# Substitutions in a nanobody against ribosomal protein bL33

An arginine stands out on one loop of the target, the large ribosomal subunit protein bL33 from Bacillota. Its long, positively charged side chain follows a cysteine, a leucine and a serine.

Target sequence: MNGLNGTFNELRSVKELADKVVLTCTECLSRNYTTEKNKKTNTQRLEIKKYCPKCGKHTLHKETK

Starting nanobody: EVQLVESGGGLVQPGGSLTLSCAASGSISSLDFMAWYRQAPGKKRELVAGIDTNGDALYMDSVKGRFTISRDNAKNSVYLQMNSLRAEDTAVYYCAARELSSEQDTTKYWGQGTLVTVSS

Backbone model:
Amino acid sequence: MNGLNGTFNELRSVKELADKVVLTCTECLSRNYTTEKNKKTNTQRLEIKKYCPKCGKHTLHKETK
Amino acid sequence: EVQLVESGGGLVQPGGSLTLSCAASGSISSLDFMAWYRQAPGKKRELVAGIDTNGDALYMDSVKGRFTISRDNAKNSVYLQMNSLRAEDTAVYYCAARELSSEQDTTKYWGQGTLVTVSS
Repeated sequence: MNGLNGTFNELRSVKELADKVVLTCTECLSRNYTTEKNKKTNTQRLEIKKYCPKCGKHTLHKETK
Repeated sequence: EVQLVESGGGLVQPGGSLTLSCAASGSISSLDFMAWYRQAPGKKRELVAGIDTNGDALYMDSVKGRFTISRDNAKNSVYLQMNSLRAEDTAVYYCAARELSSEQDTTKYWGQGTLVTVSS
């Protein structure tokens, strides 16, 4: 799935197949990563440990808008 | 600049309830995520719950089912209803918010904190 670049039809297609979500560091609230998921088929909030540049260490990140 | 002011902290017995409030002031139209954090003595500050502009909430596992976060966009306020309180919930609770931004360098705001003590 690609980002939100492109024409209106491409944006529609991205929204119908996948949504952009942000991975937020749970220690500092920093908006560190974006990824895509299909909210129609994947309703659970994404959670993953990833490096937080602001904290200087790997921290739990959770999906936010 | 946004200012966050918490209220509602206090002393409560185990099993009791409290409602925390956080009022945002200043230029608040640009906030996209608001959250409650807590810091117990000798521990790191940790996320408790958060809520986005759509009202979608997230909770850490230790409070799920006991705490409820809500947002009143008209009053630019966030609330934390805390039920079935336990001694381990004792902490200073901080309201936090971040600016709506497409950039990685996100401005964040923190309140001064409100103390919740759960003790007999």

That arginine is target R31, with each chain numbered sequentially and no antibody scheme applied. All structures and outcomes here come from computational predictions of the interface, and none has been measured. Each variant is built on and compared with the template, meaning the best design so far.

## L58T + Q104Y + T106A + K108T

These substitutions in CDR2 and CDR3 are predicted to diminish binding. Neither the starting nanobody nor the variant can be placed reliably on the target, so no contact explains the difference.

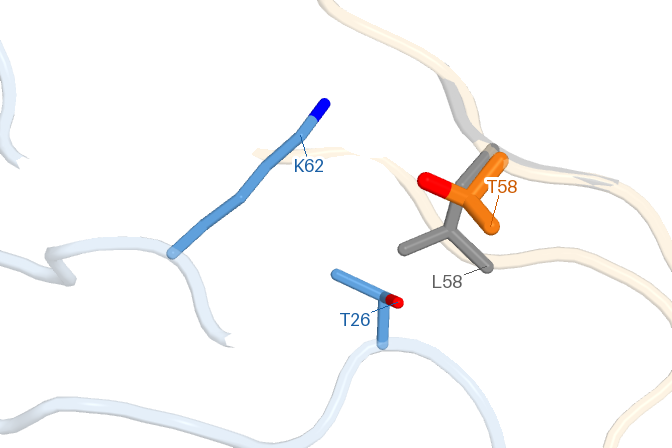
L58T near target T26 and K62, with the earlier binder overlaid on the new pose, the old side chain gray, the new one orange and the target blue. Here and below, any dashes link polar atoms that lie close in one sampled model; the text follows the consensus of the predictions, so the two can differ.

## D52Q + T53E + R98W + T106W

Predicted binding diminishes with this set. It moves a negative charge along CDR2 and puts bulky tryptophans into CDR3, but the docking remains too uncertain to say what they touch.

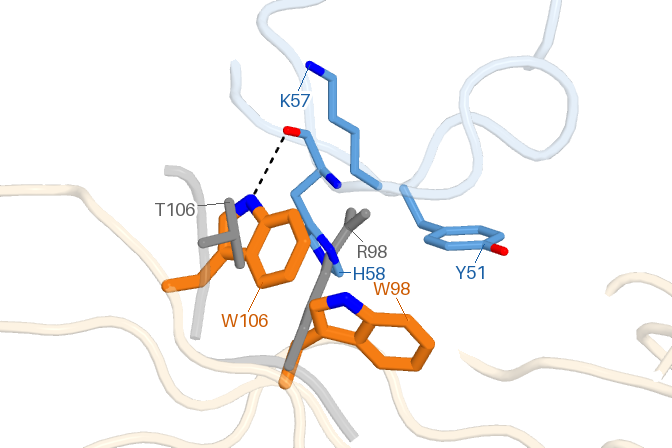
R98W and T106W near target Y51, K57 and H58, with the earlier binder overlaid on the new pose.

## T53I + L58E + S101G + Q104Y

This combination is expected to diminish binding. It redistributes polar and hydrophobic groups across CDR2 and CDR3 without producing a dependable pose, and no single substitution can be blamed.

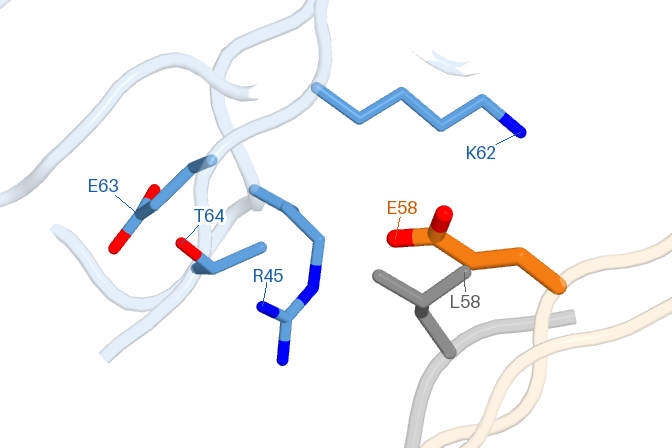
L58E beside target R45, K62, E63 and T64.

## D56I + L58I + R98Y + S101T

Together, these changes diminish computed binding. Larger, neutral side chains replace an acid and a base, but the placement is still unresolved and offers no explanation. The starting design remains the template.

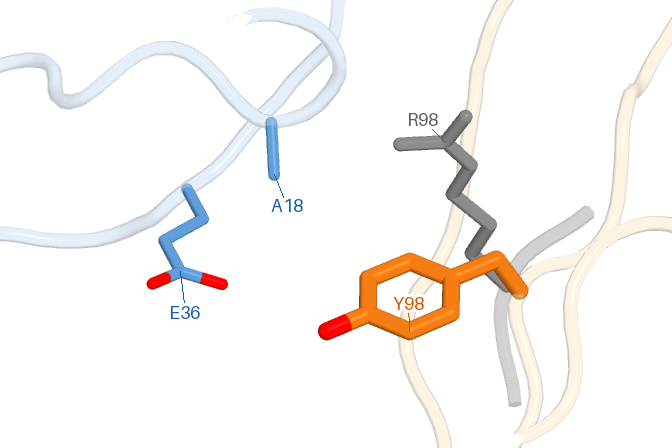
R98Y near target A18 and E36, with the earlier binder superimposed on the new pose.

## T107I

This CDR3 substitution is predicted to boost binding, and it is carried forward. With threonine the docking is uncertain, whereas I107 rests against target C28 and L29 and forms a main-chain hydrogen bond with the backbone of C28.

Isoleucine keeps threonine's branched shape while trading the hydroxyl for more hydrocarbon. That probably suits the nonpolar surface of target L29 and helps hold the backbones together.

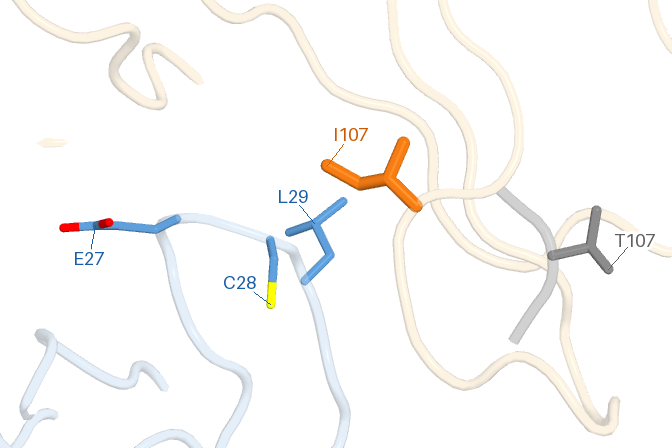
T107I beside target E27, C28 and L29, with the earlier binder overlaid on the new pose.

## D32Y + A57E + R98M + S101Q

Modelled binding diminishes sharply with this set, and the pose becomes unreliable. In the template, binder D32 forms a salt bridge with target R31, which binder S101 only grazes, and the backbone of binder A57 bonds to target R45. Binder R98 hydrogen-bonds to target T24 and the L29 backbone, and lies against L29 and the like-charged R31.

Tyrosine cannot keep the salt bridge, nor methionine the arginine's hydrogen bonds. Either loss could contribute.

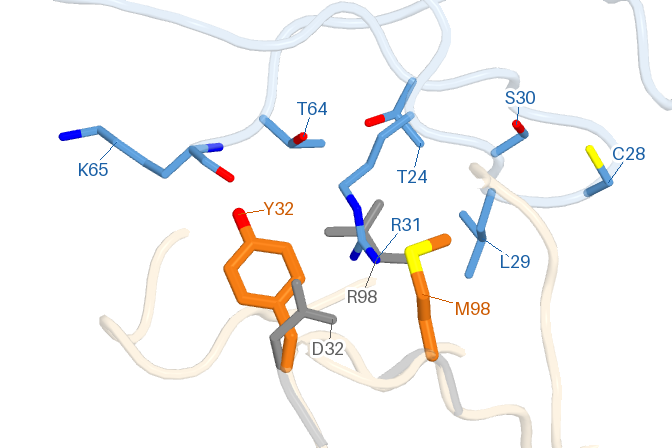
R98M and D32Y overlaid on the template's pose, near target T24, L29, R31 and T64.

## A57P

Proline here is predicted to leave binding about the same, so the template keeps alanine. Both residues hydrogen-bond to target R45 through their backbone. Proline retains the carbonyl that can accept such a bond, which may be why CDR2 tolerates it.

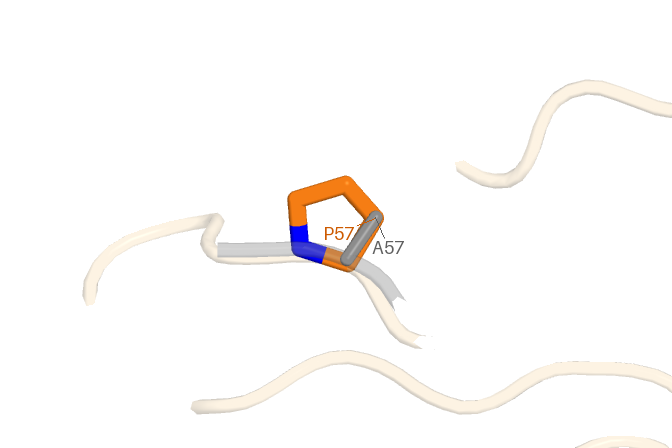
A57P, with no target residue near enough to show.

## Y59W

The larger aromatic ring is predicted to diminish binding. Tyrosine and tryptophan both make a backbone hydrogen bond to target K62. The variant also loses a close approach between binder K64 and that lysine, which should ease repulsion, so the contacts do not explain the decline.

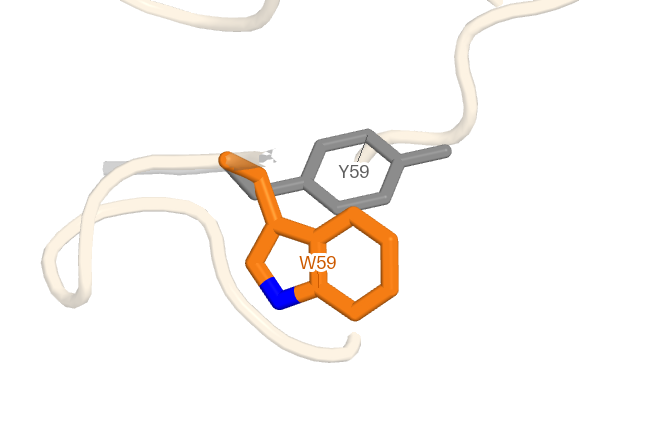
Y59W, with no target residue within drawing distance.

## A35F

A35F greatly diminishes expected binding. The template's alanine in CDR1 just brushes target L29, and with phenylalanine there is no trustworthy pose. Although an aromatic ring can pair well with leucine, there may be no room for one here.

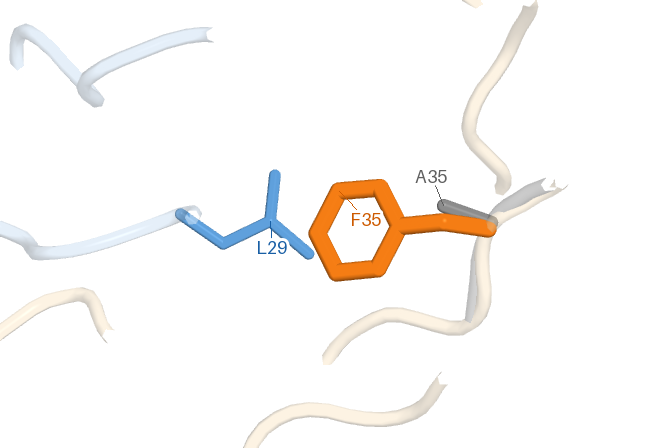
A35F beside target L29, overlaid on the template's pose.

## L58E

On its own, L58E is predicted to diminish binding severely. Binder L58 lies against target R45 and K62, while the glutamate variant has no settled placement. An acid looks attractive beside those basic residues, but their long side chains also offer hydrocarbon surface, which leucine probably uses.

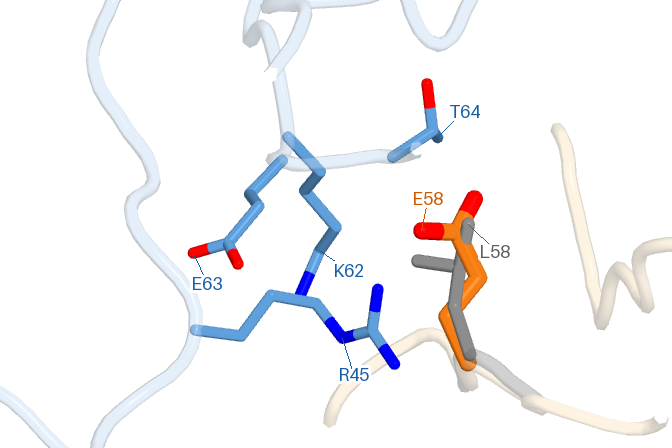
L58E superimposed on the template's pose, near target R45, K62, E63 and T64.

## I107Y

Tyrosine at this position strongly diminishes modelled binding. Isoleucine's fit against target C28 and L29 gives way to uncertain docking. Since threonine also fares worse, the position seems to need a side chain that is both nonpolar and compact.

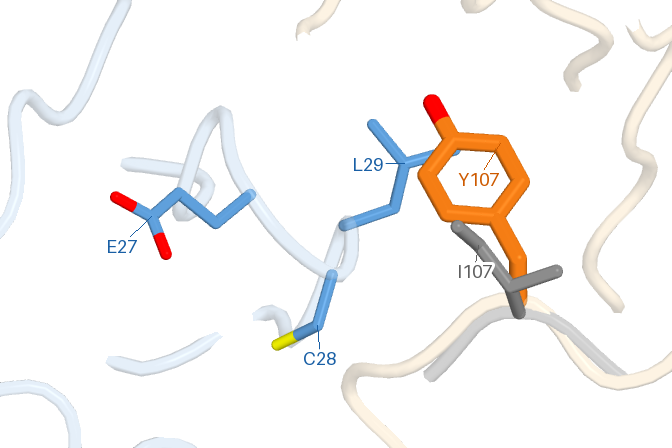
I107Y overlaid on the template's pose, beside target E27, C28 and L29.

## A35V

Valine is expected to diminish binding markedly. Alanine's light touch on target L29 is replaced by an unresolved pose, as with phenylalanine. Even modest extra bulk seems unwelcome, perhaps because it crowds the interface or the nanobody's own packing.

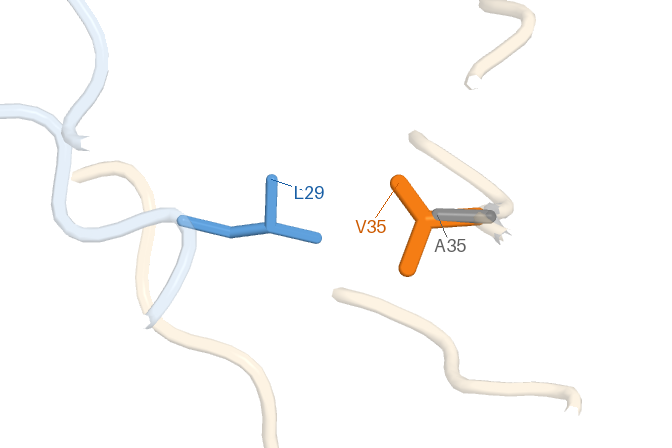
A35V next to target L29, placed on the template's pose.

## T106G

Removing this side chain is predicted to boost binding greatly, and G106 joins I107 in the template. Threonine presses against target C28, S30 and K54, whereas glycine only skims those residues and L29. Meanwhile, neighbouring binder D105 gains a backbone hydrogen bond to target K54.

Glycine's small size and backbone freedom probably let CDR3 settle more comfortably. A residue can therefore be the better choice even when it touches the target less.

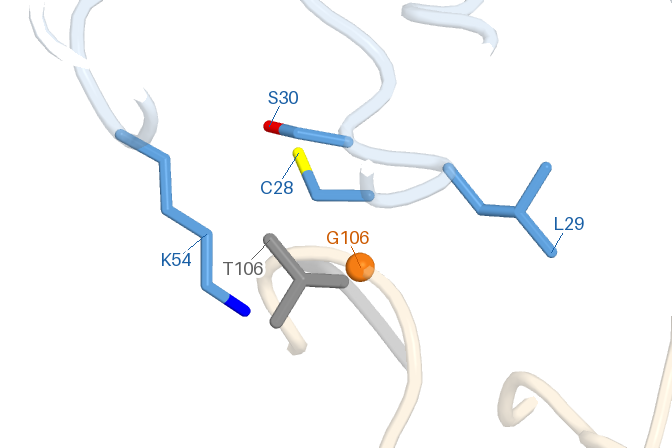
T106G among target C28, L29, S30 and K54.

## G106L

Computed binding diminishes steeply with leucine here. Glycine's glancing contacts with target C28, L29, S30 and K54 give way to an unreliable pose. This supports the idea that the loop needs space or flexibility at this point.

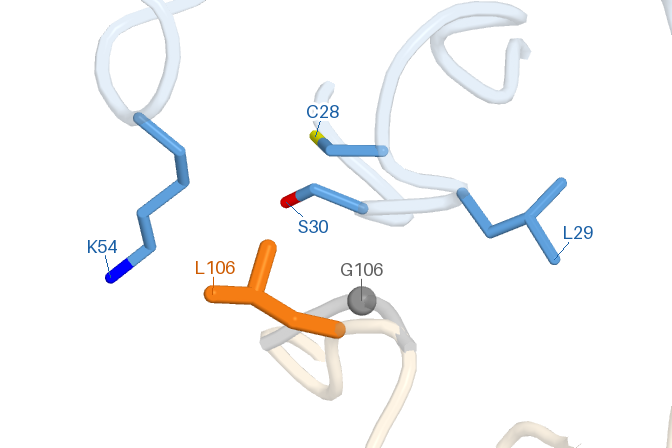
G106L with target C28, L29, S30 and K54.

## F33Y + L100I + S101T + S102T

This set is predicted to boost binding, and all of it enters the template. Binder Y33 lies against target L29 and T64 just as phenylalanine does, and I100 keeps leucine's backbone hydrogen bond to target R31. Neither serine has a persistent target contact, but T101 now bonds to R31 through its backbone and T102 rests against it.

Isoleucine and threonine branch close to the backbone and may shape CDR3 around the arginine. The credit belongs to the group, since no variant isolates its members.

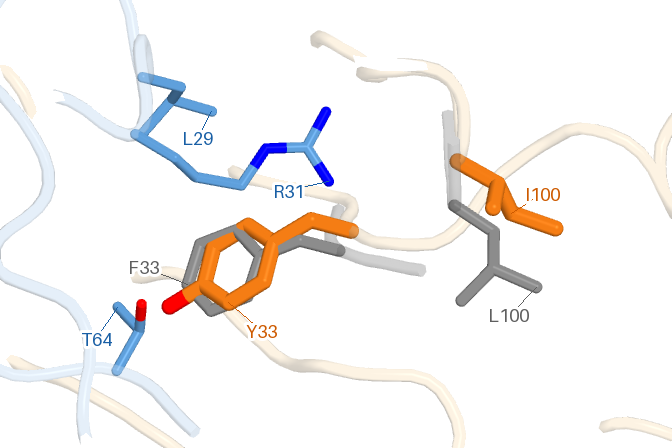
F33Y and L100I near target L29, R31 and T64.

## D105Q

D105Q is predicted to diminish binding substantially. The aspartate lies against target S30 and R31, forms a salt bridge with R31 and hydrogen-bonds to its backbone, while its own backbone bonds to target K54. Glutamine merely grazes target L29, S30 and R31.

The backbone bonds from binder I100 and T101 to R31 also disappear, suggesting that the short, charged side chain organizes the surrounding loop.

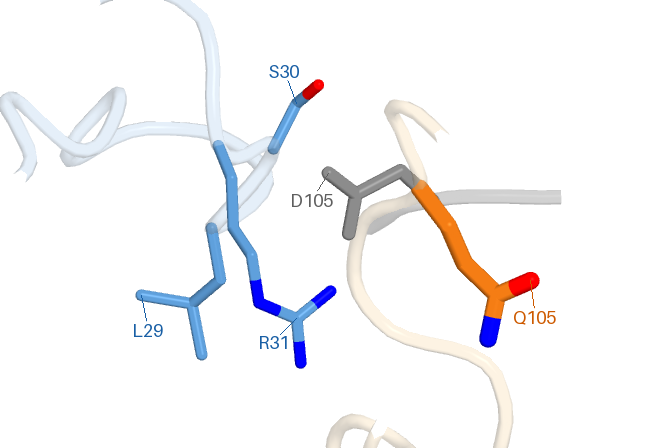
D105Q beside target L29, S30 and R31.

## D52N + L58F + R98Q + I100T

Expected binding diminishes heavily with these substitutions, and the docking becomes uncertain. In the template, binder D52 just reaches target K65, L58 rests on target R45 and K62, and R98 engages target L29 and R31. Binder I100 bonds to R31 through its backbone.

Glutamine would remove the repulsion between the arginines, but any such relief does not rescue the set. The individual effects cannot be separated.

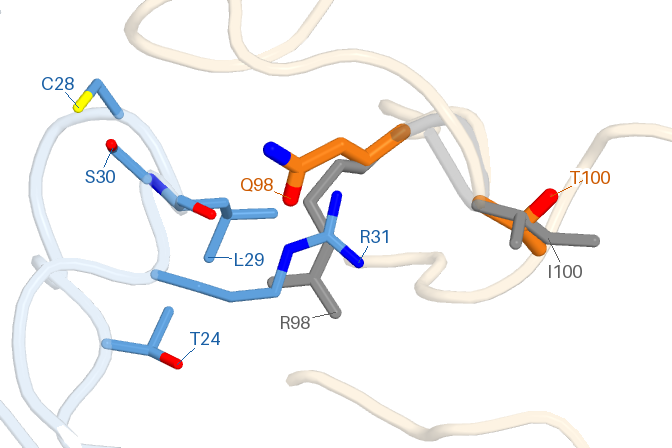
R98Q and I100T overlaid on the template's pose, near target T24, L29 and R31.

## L31F + A57P + T102G + D105S

This variant is predicted to diminish binding by a wide margin. Binder position 31 has no lasting target contact either way, and P57 keeps the backbone bond to target R45. G102 loses threonine's contact with target R31, while S105 retains only the backbone bond to target K54.

Binder I100 and T101 also lose their bonds to R31, and binder Y37 no longer rests on target L29. The resemblance to D105Q makes the missing aspartate a likely contributor.

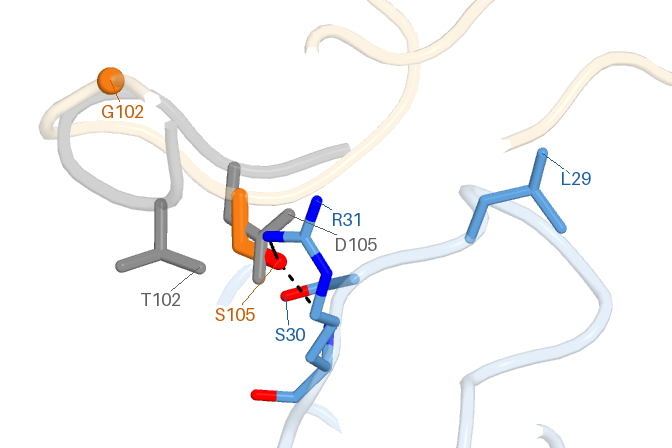
D105S and T102G near target L29, S30 and R31.

## G106T

Restoring threonine sharply diminishes predicted binding. Glycine's light contacts with target C28, L29, S30 and K54 are replaced by uncertain docking. An earlier template holds a pose with T106, so the intervening substitutions may have made the loop less tolerant. Glycine is favored in both backgrounds.

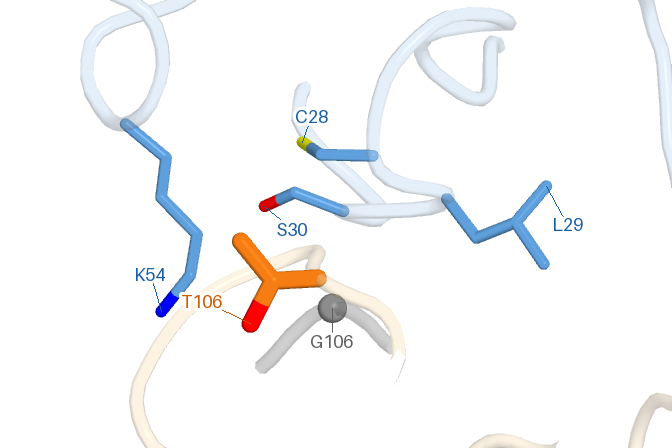
G106T overlaid on the template's pose, among target C28, L29, S30 and K54.

## F33Y + L100I + S101T + S102T + T106G + T107I

The best design overall carries these substitutions, which together are predicted to boost binding greatly over the start and give a confidently modelled interface.

Final sequence: EVQLVESGGGLVQPGGSLTLSCAASGSISSLDYMAWYRQAPGKKRELVAGIDTNGDALYMDSVKGRFTISRDNAKNSVYLQMNSLRAEDTAVYYCAAREITTEQDGIKYWGQGTLVTVSS

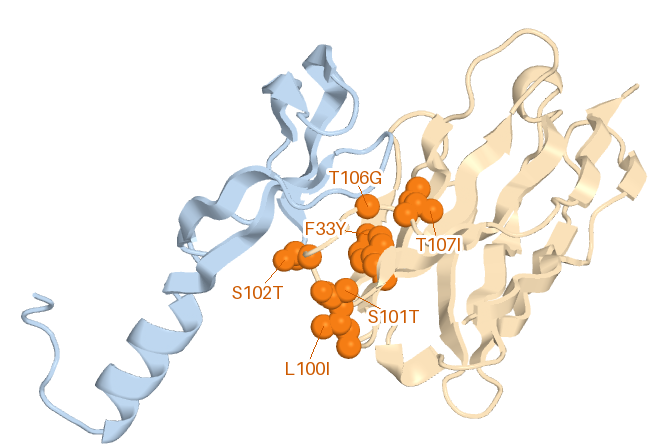
The whole complex, with the target pale blue, the binder pale orange and side chains changed from the start as orange spheres.

## What bL33 wants from a binder

The predictions favor a binder that surrounds target R31 with acids and backbone hydrogen bonds. Binder D32 and D105 supply salt bridges, the backbone of E99, I100 and T101 supplies hydrogen bonds, and T102 lies alongside. For target C28 and L29, they favor a compact hydrophobic isoleucine at binder position 107, preceded by glycine. Binder Y33, Y37 and R98 also cover L29, with a small alanine at position 35.

Away from that loop, the favored design sets nonpolar L58 against target R45 and K62. It also has salt bridges from D56 to target R45 and from K44 to target E27, though neither is tested alone.

The predictions argue against enlarging binder A35 or G106, putting threonine or tyrosine at 107, neutralizing D105, or using tryptophan at 59. They also disfavor glutamate at 58, however inviting the nearby positive charges look.